Researcher: The target is the FeS cluster biogenesis domain-containing protein from Bombilactobacillus mellifer: MTGQLFFRPEVAQRIQKAQKPGCVLVLDFEDGSGPFNQQALSCSFDVNFSLLVVPVQSVTTAYPLVVTSNLGPVYTKNNTKLYLDSTIVFQQPPHTRTIRMQNDSGMISGNIPLRVIKTAAKPD
The starting nanobody, numbered sequentially, is: EVQLVESGGGLVEAGGSLRLSCVASGLISSIFLMAWFRQVPGQEREFVSHIFWSPDITYYADSVKGRFTISRDNAKNAMYLQMNELKPDDTAVYYCAAIRPGLKYLSDPDDYDFWGQGTQVTVSS

The two are predicted to dock like this:
């Protein structure tokens, strides 16, 4: 088995450029929980997901589930299981910067953000 | 088929150190990550630490964080557990385990596909 998430080459390249040592990939279901929640800004009818590149120490009990992908492990929330009965494909349509997310049942989201979360700031 | 063989267990006084080794053989390309579990008789296996084979990502149970260090040697297909500041509560059979790709809870021993036979660690006071 090759994996339950598949990142088409355009999306994979963007993720790989954003990867840093000590960081992991997270598929975040925007349900109002977890340390990276931004759902208050969405009025979309689409299911709200985000792809995050975060330091491994920031992966908490909120992301107990790990899914295989062509880019290695992806951490996610339990609620994401509803969409994981078939492979989720991430693609960037031609001439766009959007990341589309779909499975065998159809489109899950037409545009999800890719966010890089840095280690905690060190303010004076 | 993947075979896992642990070594390096033994008897050590409290405050001492041991280094466990786990060598993998067989169909190595089917391994997603490797982990250490430990078990006291009459109890369920307890997660200790895991390491992804690629990229190099490590994680530790709270009870061992700061005292134990997991590492790997890709040339030898080996995983190691450096155990420092050992306590009597660390006494257990330590198991090497590996998991195939899929949808997995990494702290749940029931999700692991391959297991070693275990090595005894005994910490005396």
């Amino acid at each position: 088995m090759t994996g339950q998430l598949f990142f088409r080459p355009e999306v994979a390249q963007r993720i790989q450029k954003a990867q840093k040592p000590g960081c992991v990939l997270v598929l975040d279901f925007e349900d109002g929980s977890g340390p990276f929640n931004q759902q208050a800004l969405s009025c979309s009818f689409d299911v709200n997901f985000s792809l995050l590149v975060v330091p491994v120490q920031s992966v908490t009990t909120a992301y107990p589930l790990v899914v295989t992908s062509n880019l290695g492990p992806v951490y996610t929330k339990n609620n994401t299981k509803l969409y994981l009965d078939s492979t989720i494909v991430f693609q960037q349509p031609p001439h766009t910067r959007t990341i589309r997310m779909q499975n065998d049942s159809g489109m899950i989201s037409g545009n999800i953000p890719l966010r890089v979360i840095k280690t905690a700031a060190k303010p004076d | 088929e993947v075979q896992l063989v642990e070594s390096g267990g033994g008897l050590v006084e409290a405050g001492g150190s041991l280094r466990l080794s786990c060598v993998a053989s067989g169909l190595i390309s089917s391994i997603f990550l490797m982990a250490w579990f430990r078990q006291v008789p009459g109890q369920e296996r307890e997660f200790v630490s895991h390491i992804f084979w690629s990229p190099d990502i490590t994680y530790y149970a709270d009870s061992v964080k700061g005292r134990f260090t997991i590492s790997r040697d890709n040339a030898k297909n080996a995983m190691y557990l450096q155990m420092n500041e050992l306590k009597p509560d660390d006494t257990a059979v330590y198991y090497c385990a590996a998991i195939r790709p899929g949808l997995k809870y990494l702290s749940d021993p029931d999700d692991y596909d391959f297991w070693g036979q275990g090595t005894q660690v005994t910490v005396s006071s």

Modeller: All structures and binding outcomes here are predictions, with no measured affinities behind them.

Researcher: The first trial is L103Y+K104Y, in the binder's CDR3. What happens?

Modeller: The pair is predicted to stabilize the complex greatly and becomes the best design so far. The starting nanobody has no reliable placement on the target. Now Y103 lies against target G3, L65, V67, K81 and L84, while Y104 rests on target V66 and forms a backbone hydrogen bond with it. The rings plausibly anchor CDR3 along this hydrophobic strand, though the trial cannot divide the credit.

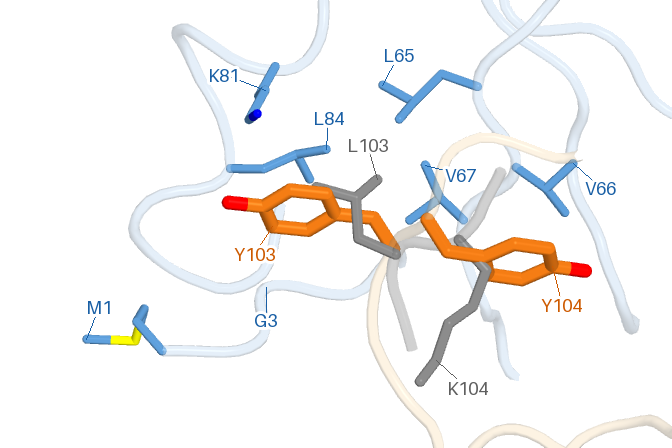
L103Y+K104Y near target L65, V66, V67 and L84, with old side chains gray, new ones orange and target residues blue. These views use one predicted model apiece and draw its polar contacts as dashes; only those that persist from model to model count as bonds in the text.

Researcher: What about F52S, in CDR2?

Modeller: It is predicted to stabilize the complex and is carried forward. Phenylalanine touches target G72 and P73, and serine keeps only P73. However, binder P55 now reaches target L71 and G72, and binder Y59 reaches target V56. Removing the ring may let CDR2 settle closer.

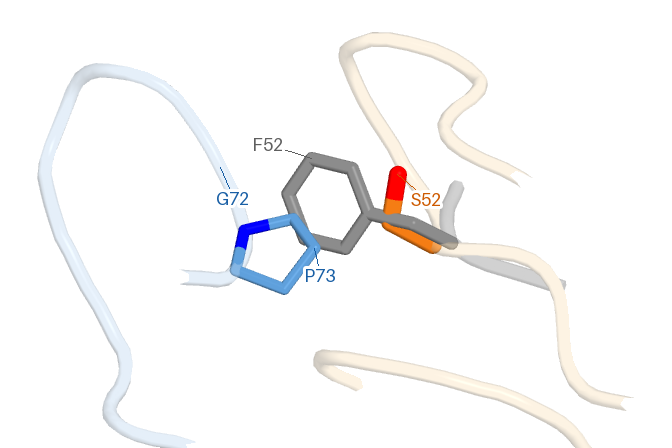
F52S beside target G72 and P73.

Researcher: And Y103K?

Modeller: The prediction is that it destabilizes the complex, so tyrosine stays. The ring covers target M1, G3, V67 and L84, whereas lysine retains only L84, and binder P101 loses target T68. A flexible, charged chain seems a poor match for this largely nonpolar patch.

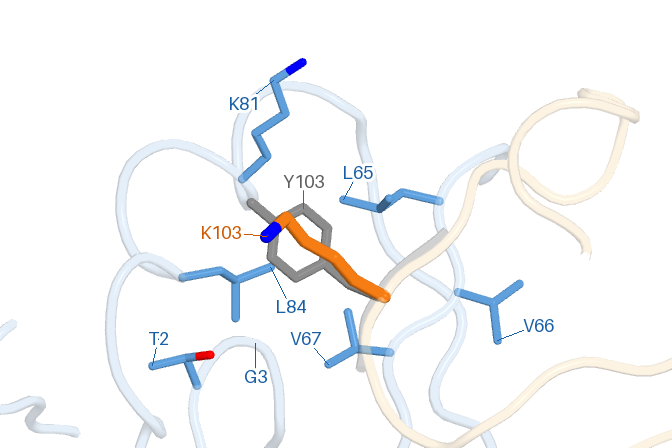
Y103K with target G3, V67, K81 and L84.

Researcher: How does G102A+D111Q fare in CDR3?

Modeller: These edits are predicted to destabilize the complex severely and are dropped. Beforehand, G102 hydrogen-bonds through its backbone to target T68, and D111 only grazes target M1. Afterwards, the binder has no dependable pose. Alanine may crowd the close backbone approach that glycine allows, but neither edit is tested alone.

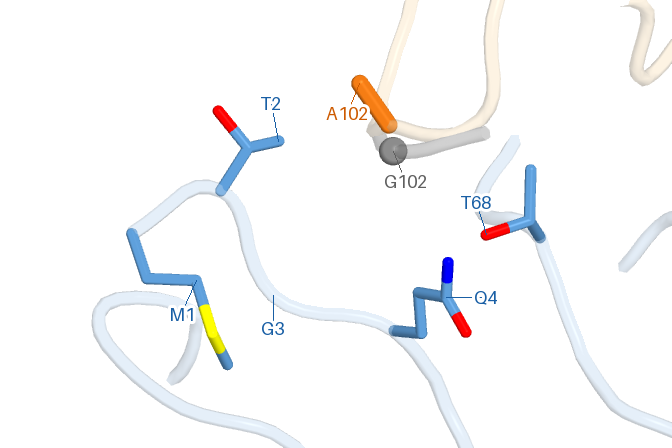
G102A near target M1, G3 and T68.

Researcher: What does Y104F do?

Modeller: Removing the hydroxyl is predicted to stabilize the complex, giving a new best design so far. Both rings lie on target V66 with the same backbone hydrogen bond, and binder L106 gains a contact with target P64. The hydroxyl has no apparent partner, so a purely nonpolar ring may suit the site better.

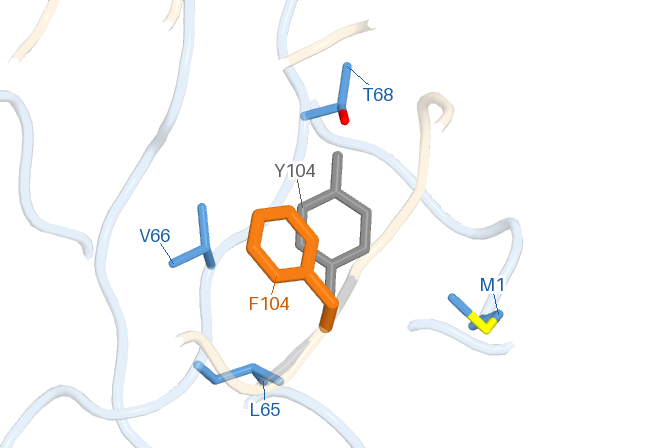
Y104F beside target L65, V66 and T68.

Researcher: What if Y103L restores the original leucine?

Modeller: That is predicted to destabilize the complex and is not kept. Tyrosine spans target M1, G3, V67, K81 and L84, with a backbone hydrogen bond to M1. Leucine touches L65, V67 and L84 but loses that bond and the other contacts. Hydrophobicity alone appears insufficient without the ring's reach.

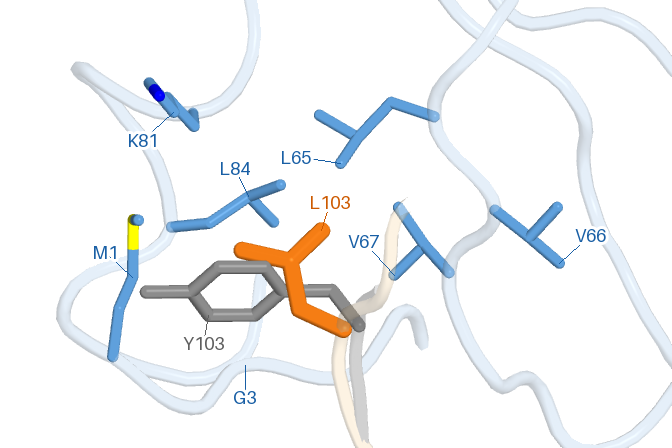
Y103L among target M1, G3, L65, V67, K81 and L84.

Researcher: In CDR1, what comes of F32S?

Modeller: The predicted stability is essentially unchanged, and F32 stays. Phenylalanine contacts target T68, G72 and P73, while serine just brushes T68. Binder P101 and L106 lose target T68 and P64 respectively, and binder D111 gains target M1. The contacts do not explain why these losses cost so little.

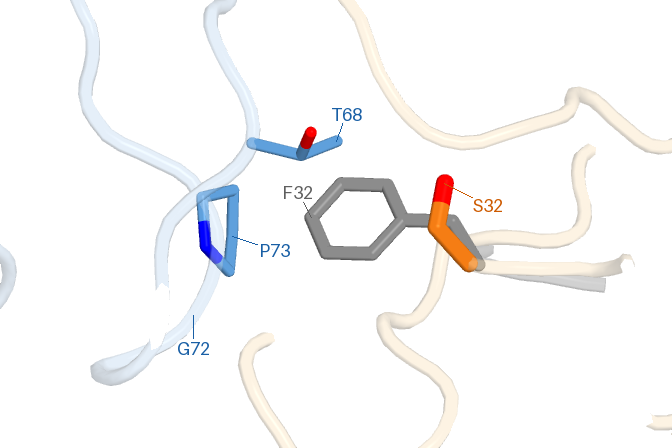
F32S near target T68, G72 and P73.

Researcher: And Y59R, in CDR2?

Modeller: Arginine is predicted to destabilize the complex, so it is set aside. Tyrosine sits against target V56, V59 and Y75 and hydrogen-bonds to the V59 backbone. Arginine adds a bond to the target T60 backbone but loses V56, while binder L106 loses target P64. The extra bond apparently cannot replace the ring's nonpolar contact.

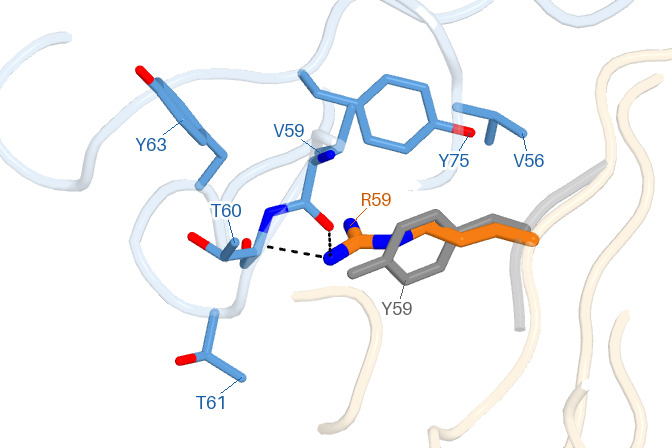
Y59R with target V56, V59, T60 and Y75.

Researcher: How about F32Y?

Modeller: This edit is predicted to stabilize the complex and joins the best design so far. The ring still touches target T68 and G72, and the residue now hydrogen-bonds to the backbone of target S69 and G72. Binder L33 takes over the contact with target P73, although binder P101 and L106 lose T68 and P64. The hydroxyl probably helps by reaching exposed backbone in this target loop.

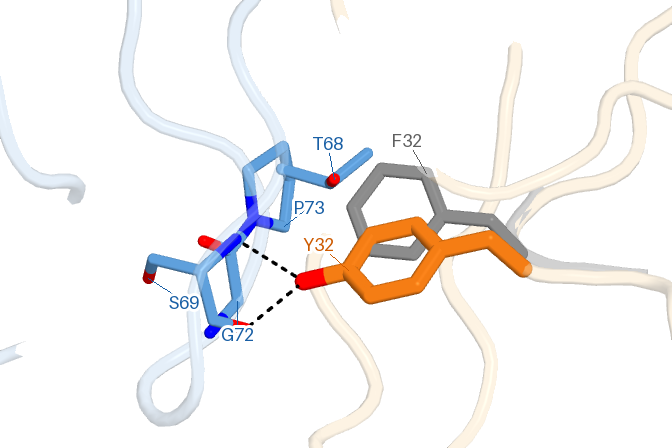
F32Y beside target T68, S69, G72 and P73.

Researcher: What follows from F104L?

Modeller: It is predicted to destabilize the complex sharply, and phenylalanine remains. Leucine keeps both the contact and the backbone bond with target V66, while binder L33 loses target P73. So small a change in contacts hardly explains the drop, though a flat ring may support CDR3 better than a branched chain.

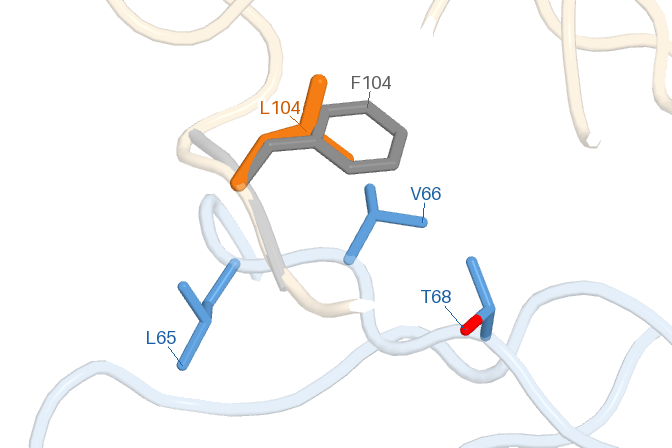
F104L next to target L65, V66 and T68.

Researcher: What does Y103W give?

Modeller: Predicted stability is about level, so Y103 is retained. Tryptophan, like tyrosine, covers target M1, G3, L65, V67, K81 and L84 and keeps the backbone bond to M1. This suggests the patch needs a broad aromatic surface rather than tyrosine specifically.

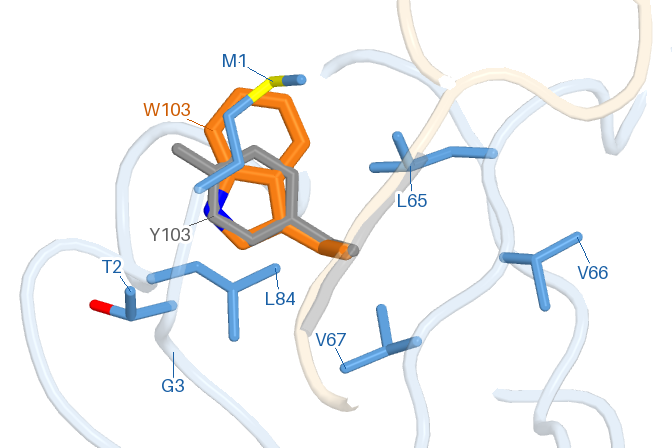
Y103W among target M1, G3, L65, V67 and L84.

Researcher: And L33F+Y105W, across CDR1 and CDR3?

Modeller: Together they are predicted to destabilize the complex greatly, and neither is kept. F33 adds target V66 and T68 to leucine's contact with P73. W105 still touches target P64, L65 and N78 but lacks tyrosine's hydrogen bond to N78. Binder Y32 also loses its contact and bond with target G72, and binder P55 loses target L71. The extra bulk may displace neighbouring loops, but either edit could be responsible.

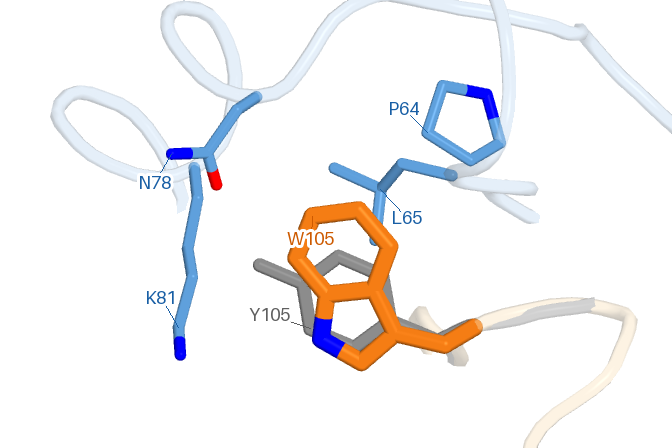
Y105W near target P64, L65, N78 and K81.

Researcher: What happens with Y59N?

Modeller: Asparagine is predicted to destabilize the complex, leaving tyrosine in place. It still touches target V56 and Y75 but loses both the contact and the hydrogen bond with target V59. Taken with arginine, this suggests that the site favors a residue combining nonpolar coverage with a far-reaching polar tip.

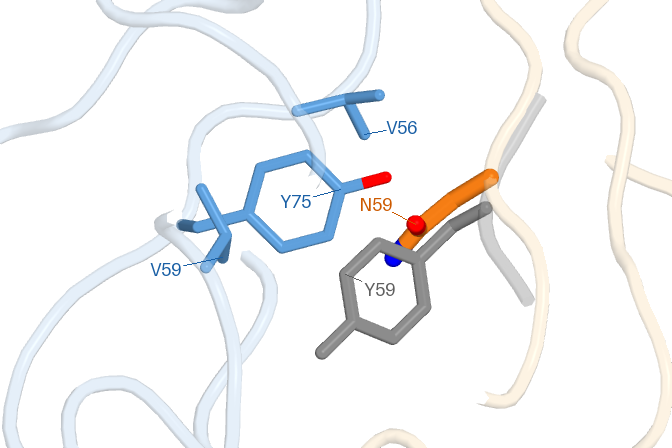
Y59N with target V56, V59 and Y75.

Researcher: How does P55L+Y105V compare?

Modeller: Predicted stability hardly moves, and the pair is not adopted. Binder L55 keeps proline's contact with target L71 but loses G72. V105 only skims target P64, L65, N78 and K81, without tyrosine's bond to N78. That bond therefore seems dispensable here, although one edit could be compensating for the other.

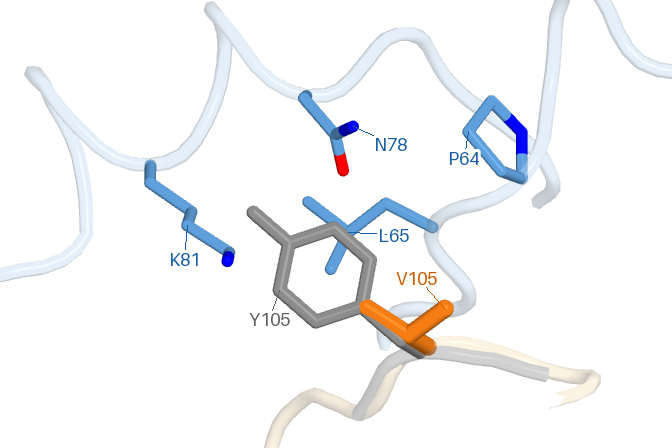
Y105V near target P64, L65, N78 and K81.

Researcher: And F104K, restoring the original lysine?

Modeller: It is predicted to destabilize the complex strongly and is discarded. The backbone bond to target V66 survives, but the side-chain packing there disappears. Binder Y32 loses its bond to target S69 and its packing against G72, and binder L33 loses target P73, although P101 regains target T68. The ring at 104 may help seat CDR1 as well as CDR3.

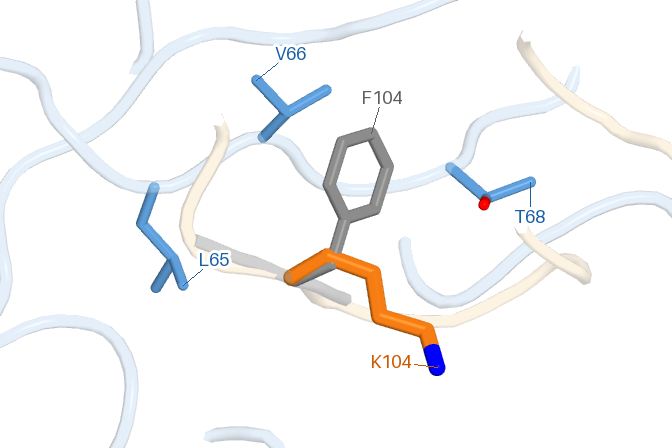
F104K beside target L65, V66 and T68.

Researcher: Which design is best overall?

Modeller: The one from trial 9, which differs from the start by F32Y+F52S+L103Y+K104F. It is predicted to form a far more stable complex, with a confidently modelled interface. Its sequence is: EVQLVESGGGLVEAGGSLRLSCVASGLISSIYLMAWFRQVPGQEREFVSHISWSPDITYYADSVKGRFTISRDNAKNAMYLQMNELKPDDTAVYYCAAIRPGYFYLSDPDDYDFWGQGTQVTVSS

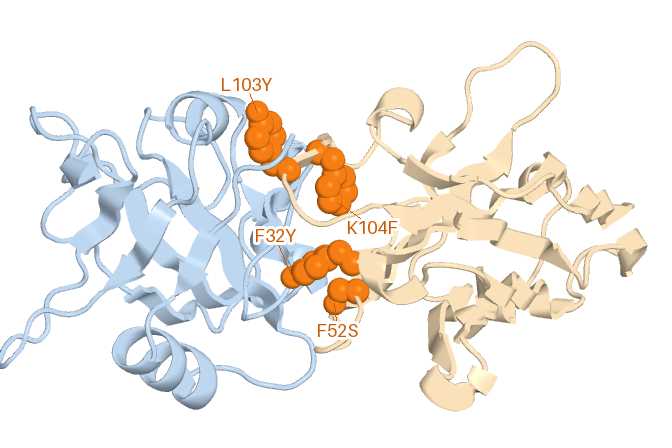
The final complex, with the target pale blue, the binder pale orange and side chains that differ from the start as orange spheres.

Researcher: What does this target want from a binder?

Modeller: The predictions favor a CDR3 running alongside the target's P64 to T68 stretch, with backbone hydrogen bonds from binder G102 to T68, F104 to V66 and L106 to P64. Binder position 103 does best with tyrosine or tryptophan over the patch around target V67 and L84. Position 104 prefers an aromatic ring on V66, with phenylalanine ahead of tyrosine.

Outside CDR3, they favor tyrosine at binder 32 to bond with the target's S69 and G72 backbone, and a small serine at 52 beside target P73. Tyrosine at 59 suits target V56, V59 and Y75, with binder H50 also bonding to Y75.

They disfavor lysine or leucine at 103 and 104, and arginine or asparagine at 59. G102A+D111Q and L33F+Y105W are also best avoided, though the evidence applies only to each pair as a whole.